User: What is the target, and where does this 77-residue minibinder sit on it?

Target: MFGLFRKDDSVKIIDRVWLSTPAKWNACVAMLKANPACLFIAWFEDTSLQLKSLLGNEAPVFLANEVNYVNGRLVMMVEHYPLAQTEQDFFKRLQLREVPVLSALDEPLFMQFGGERTVELMKKLGMGEDEILGHDLITSSIRRAQQKISRSVKVEQKAPSQEKWFALNFRN

Starting binder: KMTLKEREDKLLDLAEKILKKLAKKKKDDEDWEDLGIDKKELKKAFKEFGLDDDDEIVDTFMKFISALAKIFDEDDQ

Reply: The target is a thioredoxin family protein from Cytophagales, possibly a single domain of it. Its site has a hydrophobic stretch, including Phe113, Leu121, Met122, Leu125 and Leu137, alongside His135 and the charged Arg117, Lys124, Glu131, Arg144 and Lys148. The binder meets it mainly with helices 1 and 3, and every residue numbered above 77 is the target's. All structures and binding effects here come from computation rather than measurement.

User: Binder Leu12, in helix 1, touches target Met122 and His135, while Ile71, in helix 3, touches Phe113 and Arg144. What does changing leucine 12 to tyrosine and isoleucine 71 to alanine do to affinity?

Reply: It reduces predicted affinity, so the starting design remains the running best. Tyr12 adds Leu137 and Ile138, but Ala71 keeps only Phe113, and backbone hydrogen bonds to Arg144 and Lys148 disappear. Those losses may outweigh the gains, though neither change is tested alone.

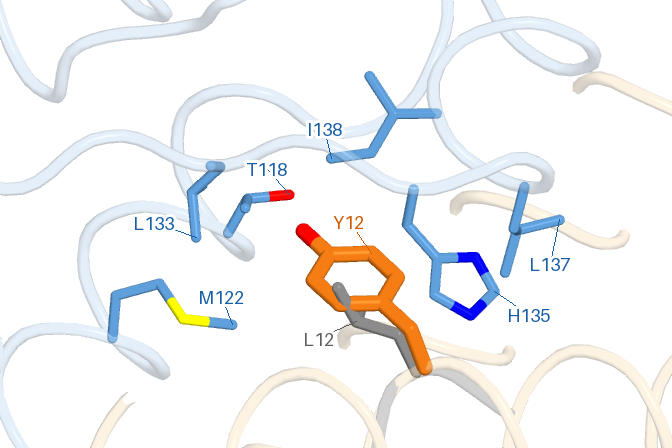
Leucine 12 to tyrosine, with the old side chain gray, the new one orange, and target residues including Met122, His135 and Ile138 blue. These views use one predicted model apiece and draw its polar contacts as dashes; the text follows the consensus of the predictions, so the two can differ.

User: Phe64, in helix 3, rests against target Arg117, Thr118 and Leu121. How would you classify phenylalanine 64 to tryptophan?

Reply: Strongly affinity-reducing, by prediction. The candidate has no reliable placement on the target, perhaps because the larger ring does not fit.

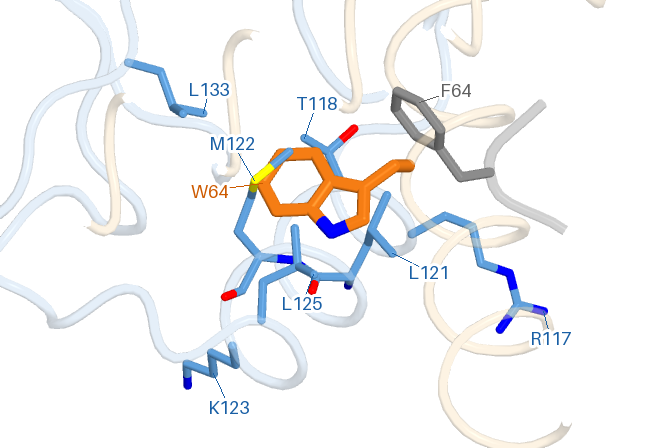
Phenylalanine 64 to tryptophan, laid onto the earlier design's pose beside target Arg117, Thr118 and Leu121.

User: Leu68, also in helix 3, touches target Phe113 and Leu137. How do you rate leucine 68 to histidine for affinity?

Reply: Positive in the prediction, and this becomes the running best. His68 stays against Phe113 and hydrogen-bonds to its backbone, which a leucine side chain cannot do and which probably explains the gain. Elsewhere, binder Arg7 bonds to the Leu125 backbone, Phe64 reaches Leu137 and Asp76 meets Arg144, while Lys70 loses its backbone bond to Lys148.

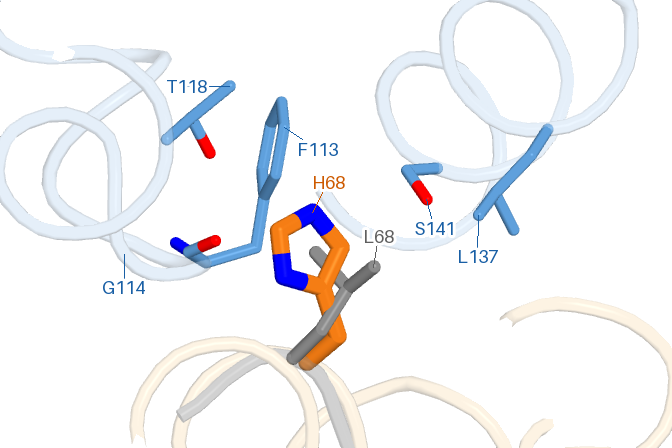
Leucine 68 to histidine, with target Phe113, Gly114 and Leu137.

User: Thr60, in helix 3, contacts target Glu120, Leu121 and Lys124. With threonine 60 to asparagine, does the candidate bind less or more avidly than the running best?

Reply: Far less avidly, as modelled, and no dependable bound arrangement emerges. The longer, more polar amide may sit poorly against Leu121.

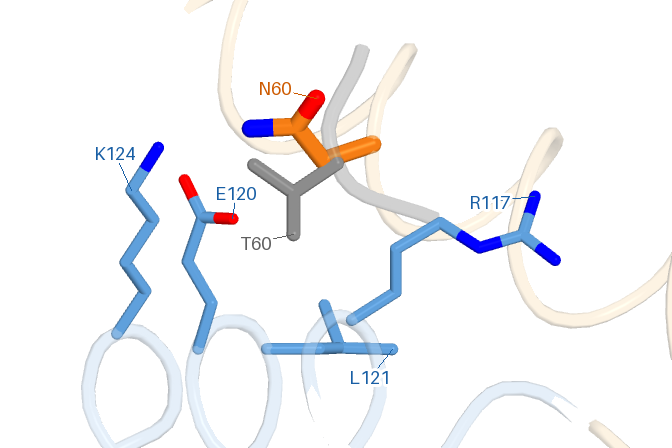
Threonine 60 to asparagine, with target Glu120, Leu121 and Lys124.

User: In the same helix, Glu56 forms a salt bridge with target Lys124, and Phe61 touches Leu121. Does glutamate 56 to arginine plus phenylalanine 61 to leucine make the association less stable?

Reply: Yes, it is predicted to be much less stable, and the binder's position becomes uncertain. Arginine would face a like charge and leucine offers Leu121 less surface, so either could be responsible.

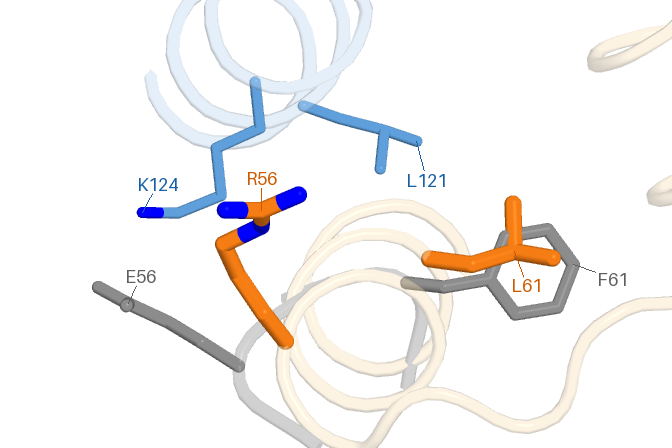
Glutamate 56 to arginine and phenylalanine 61 to leucine, laid onto the earlier design's pose beside target Leu121 and Lys124.

User: In helix 1, Lys5 starts out hydrogen-bonded to the target's Gly134 backbone, and Leu12 touches His135. What's the verdict on lysine 5 to phenylalanine with leucine 12 to isoleucine?

Reply: Unfavorable: much weaker predicted binding, with no trustworthy model of the complex. Phenylalanine's side chain cannot donate that bond, and isoleucine branches closer to the backbone, which may spoil the fit. Their effects cannot be separated.

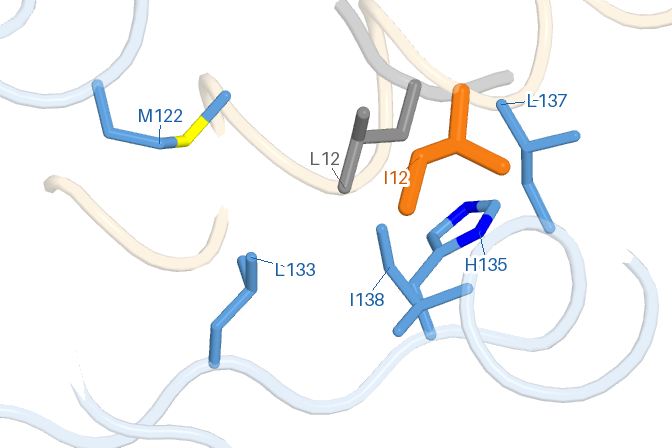
Leucine 12 to isoleucine, laid onto the earlier design's pose near target Met122, His135 and Leu137.

User: Glu74, in the binder's tail loop, has no steady target contact. What does glutamate 74 to aspartate do to affinity?

Reply: It leaves computed affinity about where it is, so the change is not kept. Asp74 touches Lys148 while binder Asp76 lets go of Arg144, possibly an even trade.

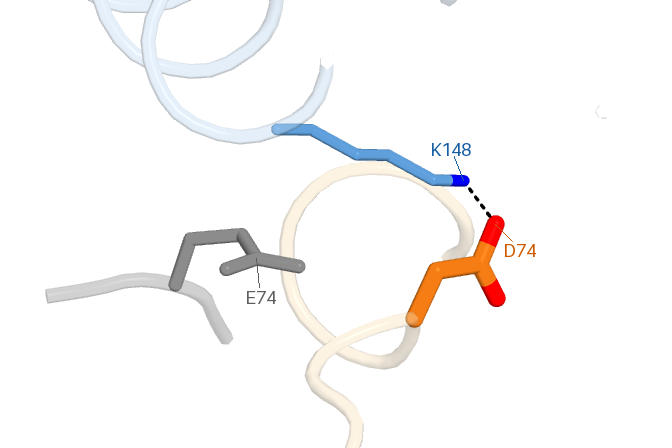
Glutamate 74 to aspartate near target Lys148, with the old binder laid onto the new pose.

User: At that same unengaged position, how would you classify glutamate 74 to isoleucine?

Reply: Affinity-reducing, in the model. Ile74 meets target Arg144, Gln147 and Lys148, and its backbone bonds to Arg151, while binder Glu56 and Asp76 stop pressing against Lys124 and Arg144. Added contacts need not help: a hydrophobic side chain probably suits this polar, positive patch poorly.

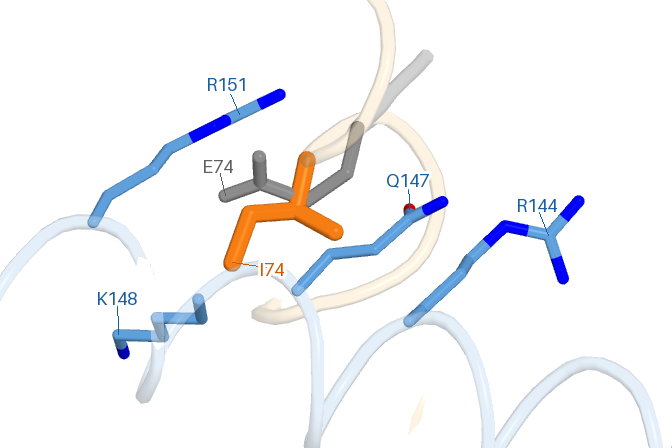
Glutamate 74 to isoleucine, with target Arg144, Gln147, Lys148 and Arg151.

User: Leu4, in helix 1, lies against target Leu125, Gly126 and Met127. How do you rate leucine 4 to threonine, together with glutamate 74 to lysine in the tail?

Reply: Most likely null for predicted affinity, and neither is kept. Thr4 retains Gly126 and Met127, and Lys74 finds no steady partner. Both positions appear to tolerate polar side chains.

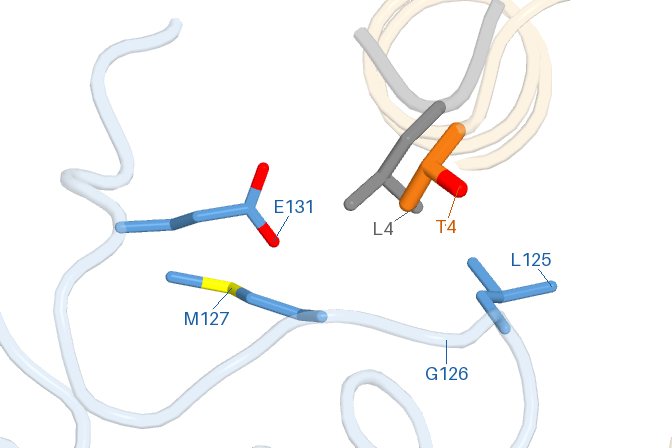
Leucine 4 to threonine, with target Leu125, Gly126 and Met127.

User: Glu8, in helix 1, sits near target Glu131, and Lys63, in helix 3, touches Arg117. With glutamate 8 to isoleucine and lysine 63 to leucine, does the candidate bind less or more avidly?

Reply: More avidly, by prediction, so both join His68 in the running best. Ile8 nestles against Met122 and Met127, and Leu63 lies along Arg117, although a few contacts fade, including binder Phe72 with Leu137. Each change removes a pairing of like charges, and isoleucine suits the hydrophobic methionines. That plausibly explains the gain, but the credit belongs to the pair.

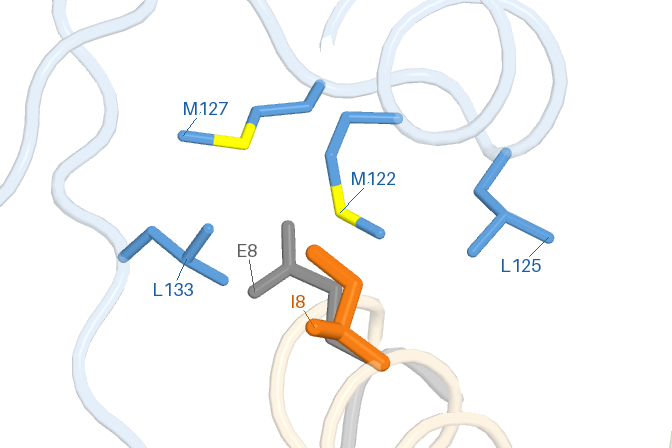
Glutamate 8 to isoleucine, with target Met122, Leu125 and Met127.

User: Phe64 now touches target Thr118, Leu121 and Leu137, and Phe72, just past helix 3, touches Arg144. Does phenylalanine 64 to arginine plus phenylalanine 72 to tyrosine make the association less stable?

Reply: Yes, the modelled association is far less stable. Arg64 hydrogen-bonds to Thr118 and the Phe113 backbone but abandons both leucines, while Tyr72 still touches Arg144. Helix 1 also loses bonds to Leu125 and His135. A charge in a hydrophobic spot is the likelier cause, though it is not isolated.

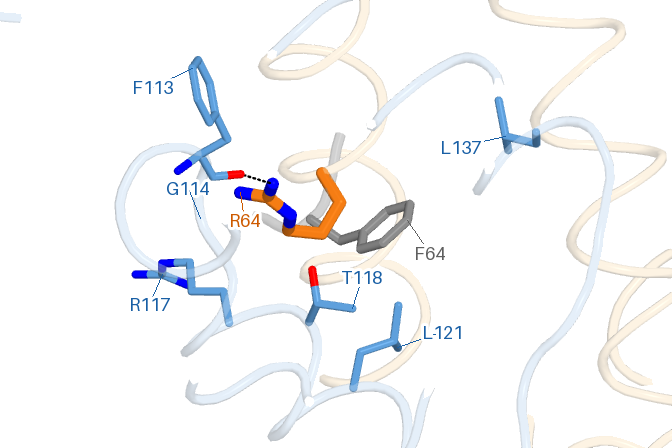
Phenylalanine 64 to arginine, with target Phe113, Thr118, Leu121 and Leu137.

User: In helix 1, Leu4 now contacts target Leu125, Gly126 and Glu131, and Glu16 contacts Leu137. What's the verdict on leucine 4 to valine with glutamate 16 to phenylalanine?

Reply: Indifferent: no real change in expected binding, so the running best stands. Val4 touches Gly126 and Met127, and Phe16 spreads over Asp136, Leu137 and Ser140. That surface is partly polar, so the ring may earn little there.

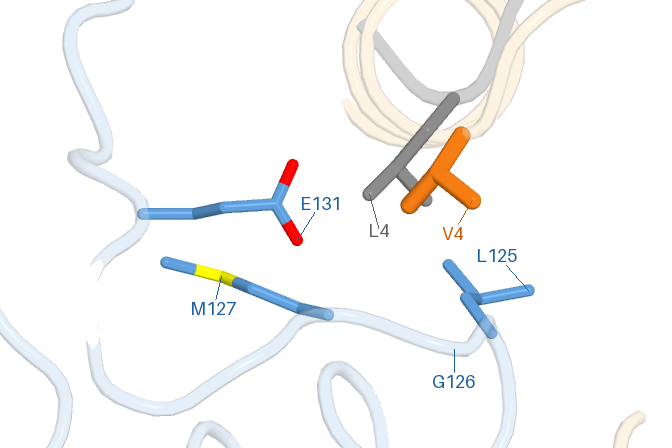
Leucine 4 to valine, with target Leu125, Gly126, Met127 and Glu131.

User: What does threonine 60 to serine do to affinity, given the threonine's contacts with target Glu120, Leu121 and Lys124?

Reply: Predicted affinity hardly moves, and threonine stays. Ser60 loses Glu120 but keeps the other two and hydrogen-bonds to the Leu121 backbone. Set beside asparagine, this suggests the position suits a small side chain with a hydroxyl.

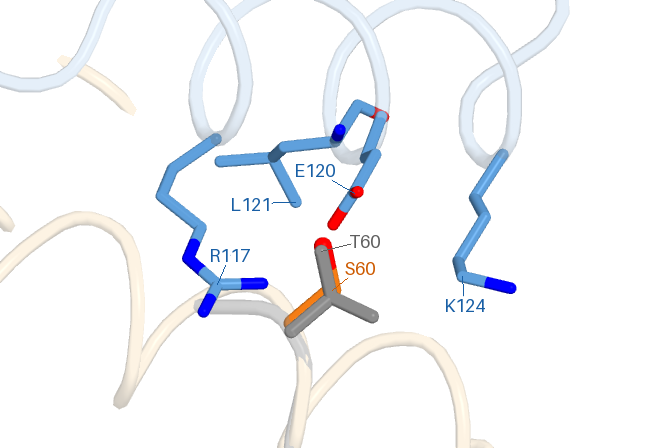
Threonine 60 to serine, with target Glu120, Leu121 and Lys124.

User: Glu56 pairs with target Lys124, and Ile71 touches Phe113, Ser141 and Arg144. How would you classify glutamate 56 to aspartate with isoleucine 71 to valine?

Reply: Neutral, as computed, and neither is carried forward. Asp56 preserves the salt bridge, and Val71 contacts Phe113, Arg144 and Ala145. Unlike the earlier arginine and alanine, these seem to conserve each position's role.

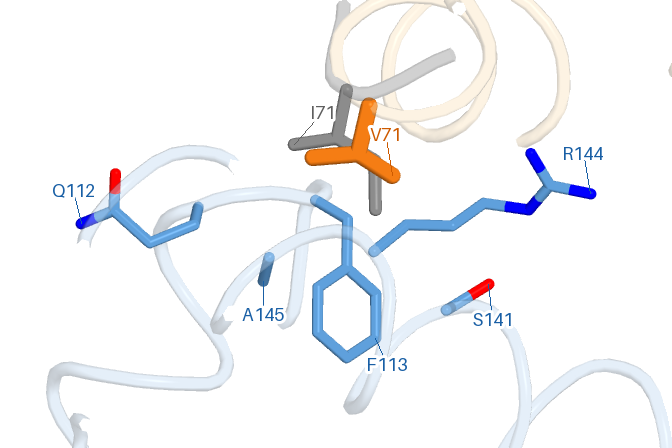
Isoleucine 71 to valine, with target Phe113, Ser141, Arg144 and Ala145.

User: Leu63 leans on target Arg117, and Asp76, in the tail, now has no steady partner. How do you rate leucine 63 to threonine with aspartate 76 to glycine?

Reply: Most likely null, by prediction, leaving the running best as it is. Thr63 only grazes Arg117, as Gly76 does Arg144. This hints that leucine's contact is not essential to the earlier gain.

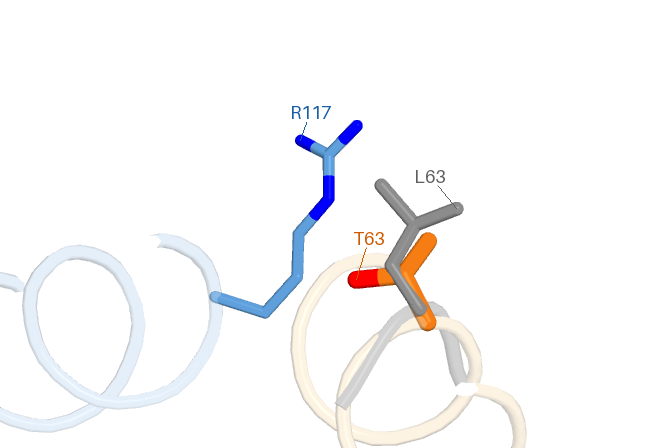
Leucine 63 to threonine, with target Arg117.

User: Lys5 now just brushes target Gly134, and Lys70, in helix 3, scarcely reaches Lys148. With lysine 5 to glutamine and lysine 70 to isoleucine, does the candidate bind less or more avidly?

Reply: About equally avidly, in the model, so neither is adopted. Gln5 skims Ile132 and Ile70 skims Lys148, probably too lightly to matter.

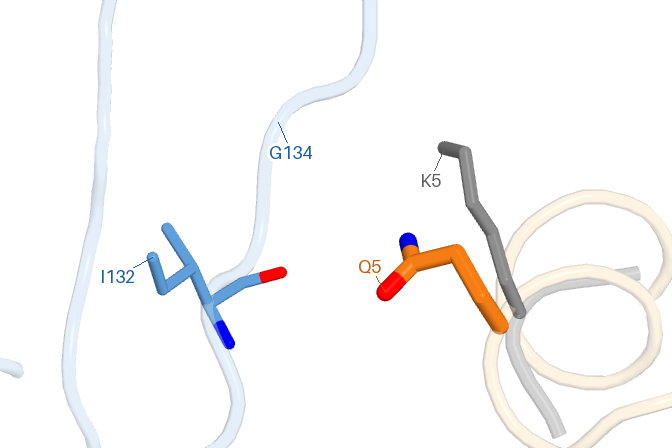
Lysine 5 to glutamine, with target Ile132 and Gly134.

User: Which design is best overall?

Reply: The one combining leucine 68 to histidine, glutamate 8 to isoleucine and lysine 63 to leucine. It is predicted to bind far better than the start, with a confidently modelled interface.

Its sequence is: KMTLKERIDKLLDLAEKILKKLAKKKKDDEDWEDLGIDKKELKKAFKEFGLDDDDEIVDTFMLFISAHAKIFDEDDQ

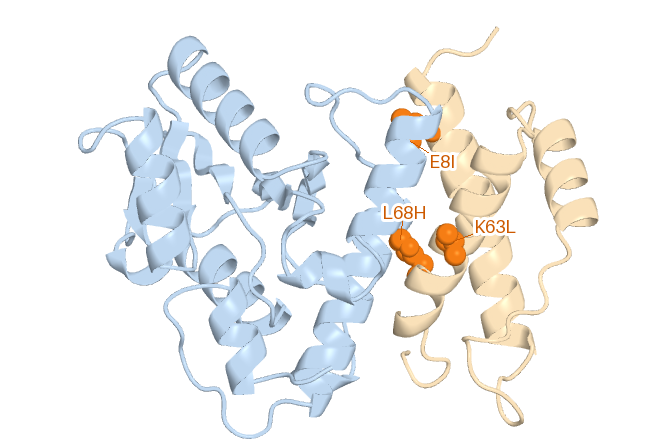
The whole final complex, with the target pale blue, the binder pale orange, and side chains that differ from the start as orange spheres.

User: What does this target want from a binder?

Reply: The predictions favor a closely fitted hydrophobic center. Binder Phe64 covers target Thr118, Leu121 and Leu137, supported by Leu11 and Phe61 on Leu121, Leu12 on His135 and Leu19 on Leu137. Around it, they favor histidine at 68 for the Phe113 backbone, threonine or serine at 60, an acid at 56 for Lys124, and isoleucine or valine at 71. They also favor a hydrophobic residue at 8, facing the methionines, together with an uncharged one at 63.

Binder positions 4, 16, 70 and 76 look tolerant, as does 74 among the charged residues tried. The predictions argue against tryptophan at 64, asparagine at 60 and isoleucine at 74. Less certainly, because those changes come in pairs, they argue against a charge at 64, replacing Leu12 or Phe61, and placing like charges opposite target Arg117, Lys124 or Glu131.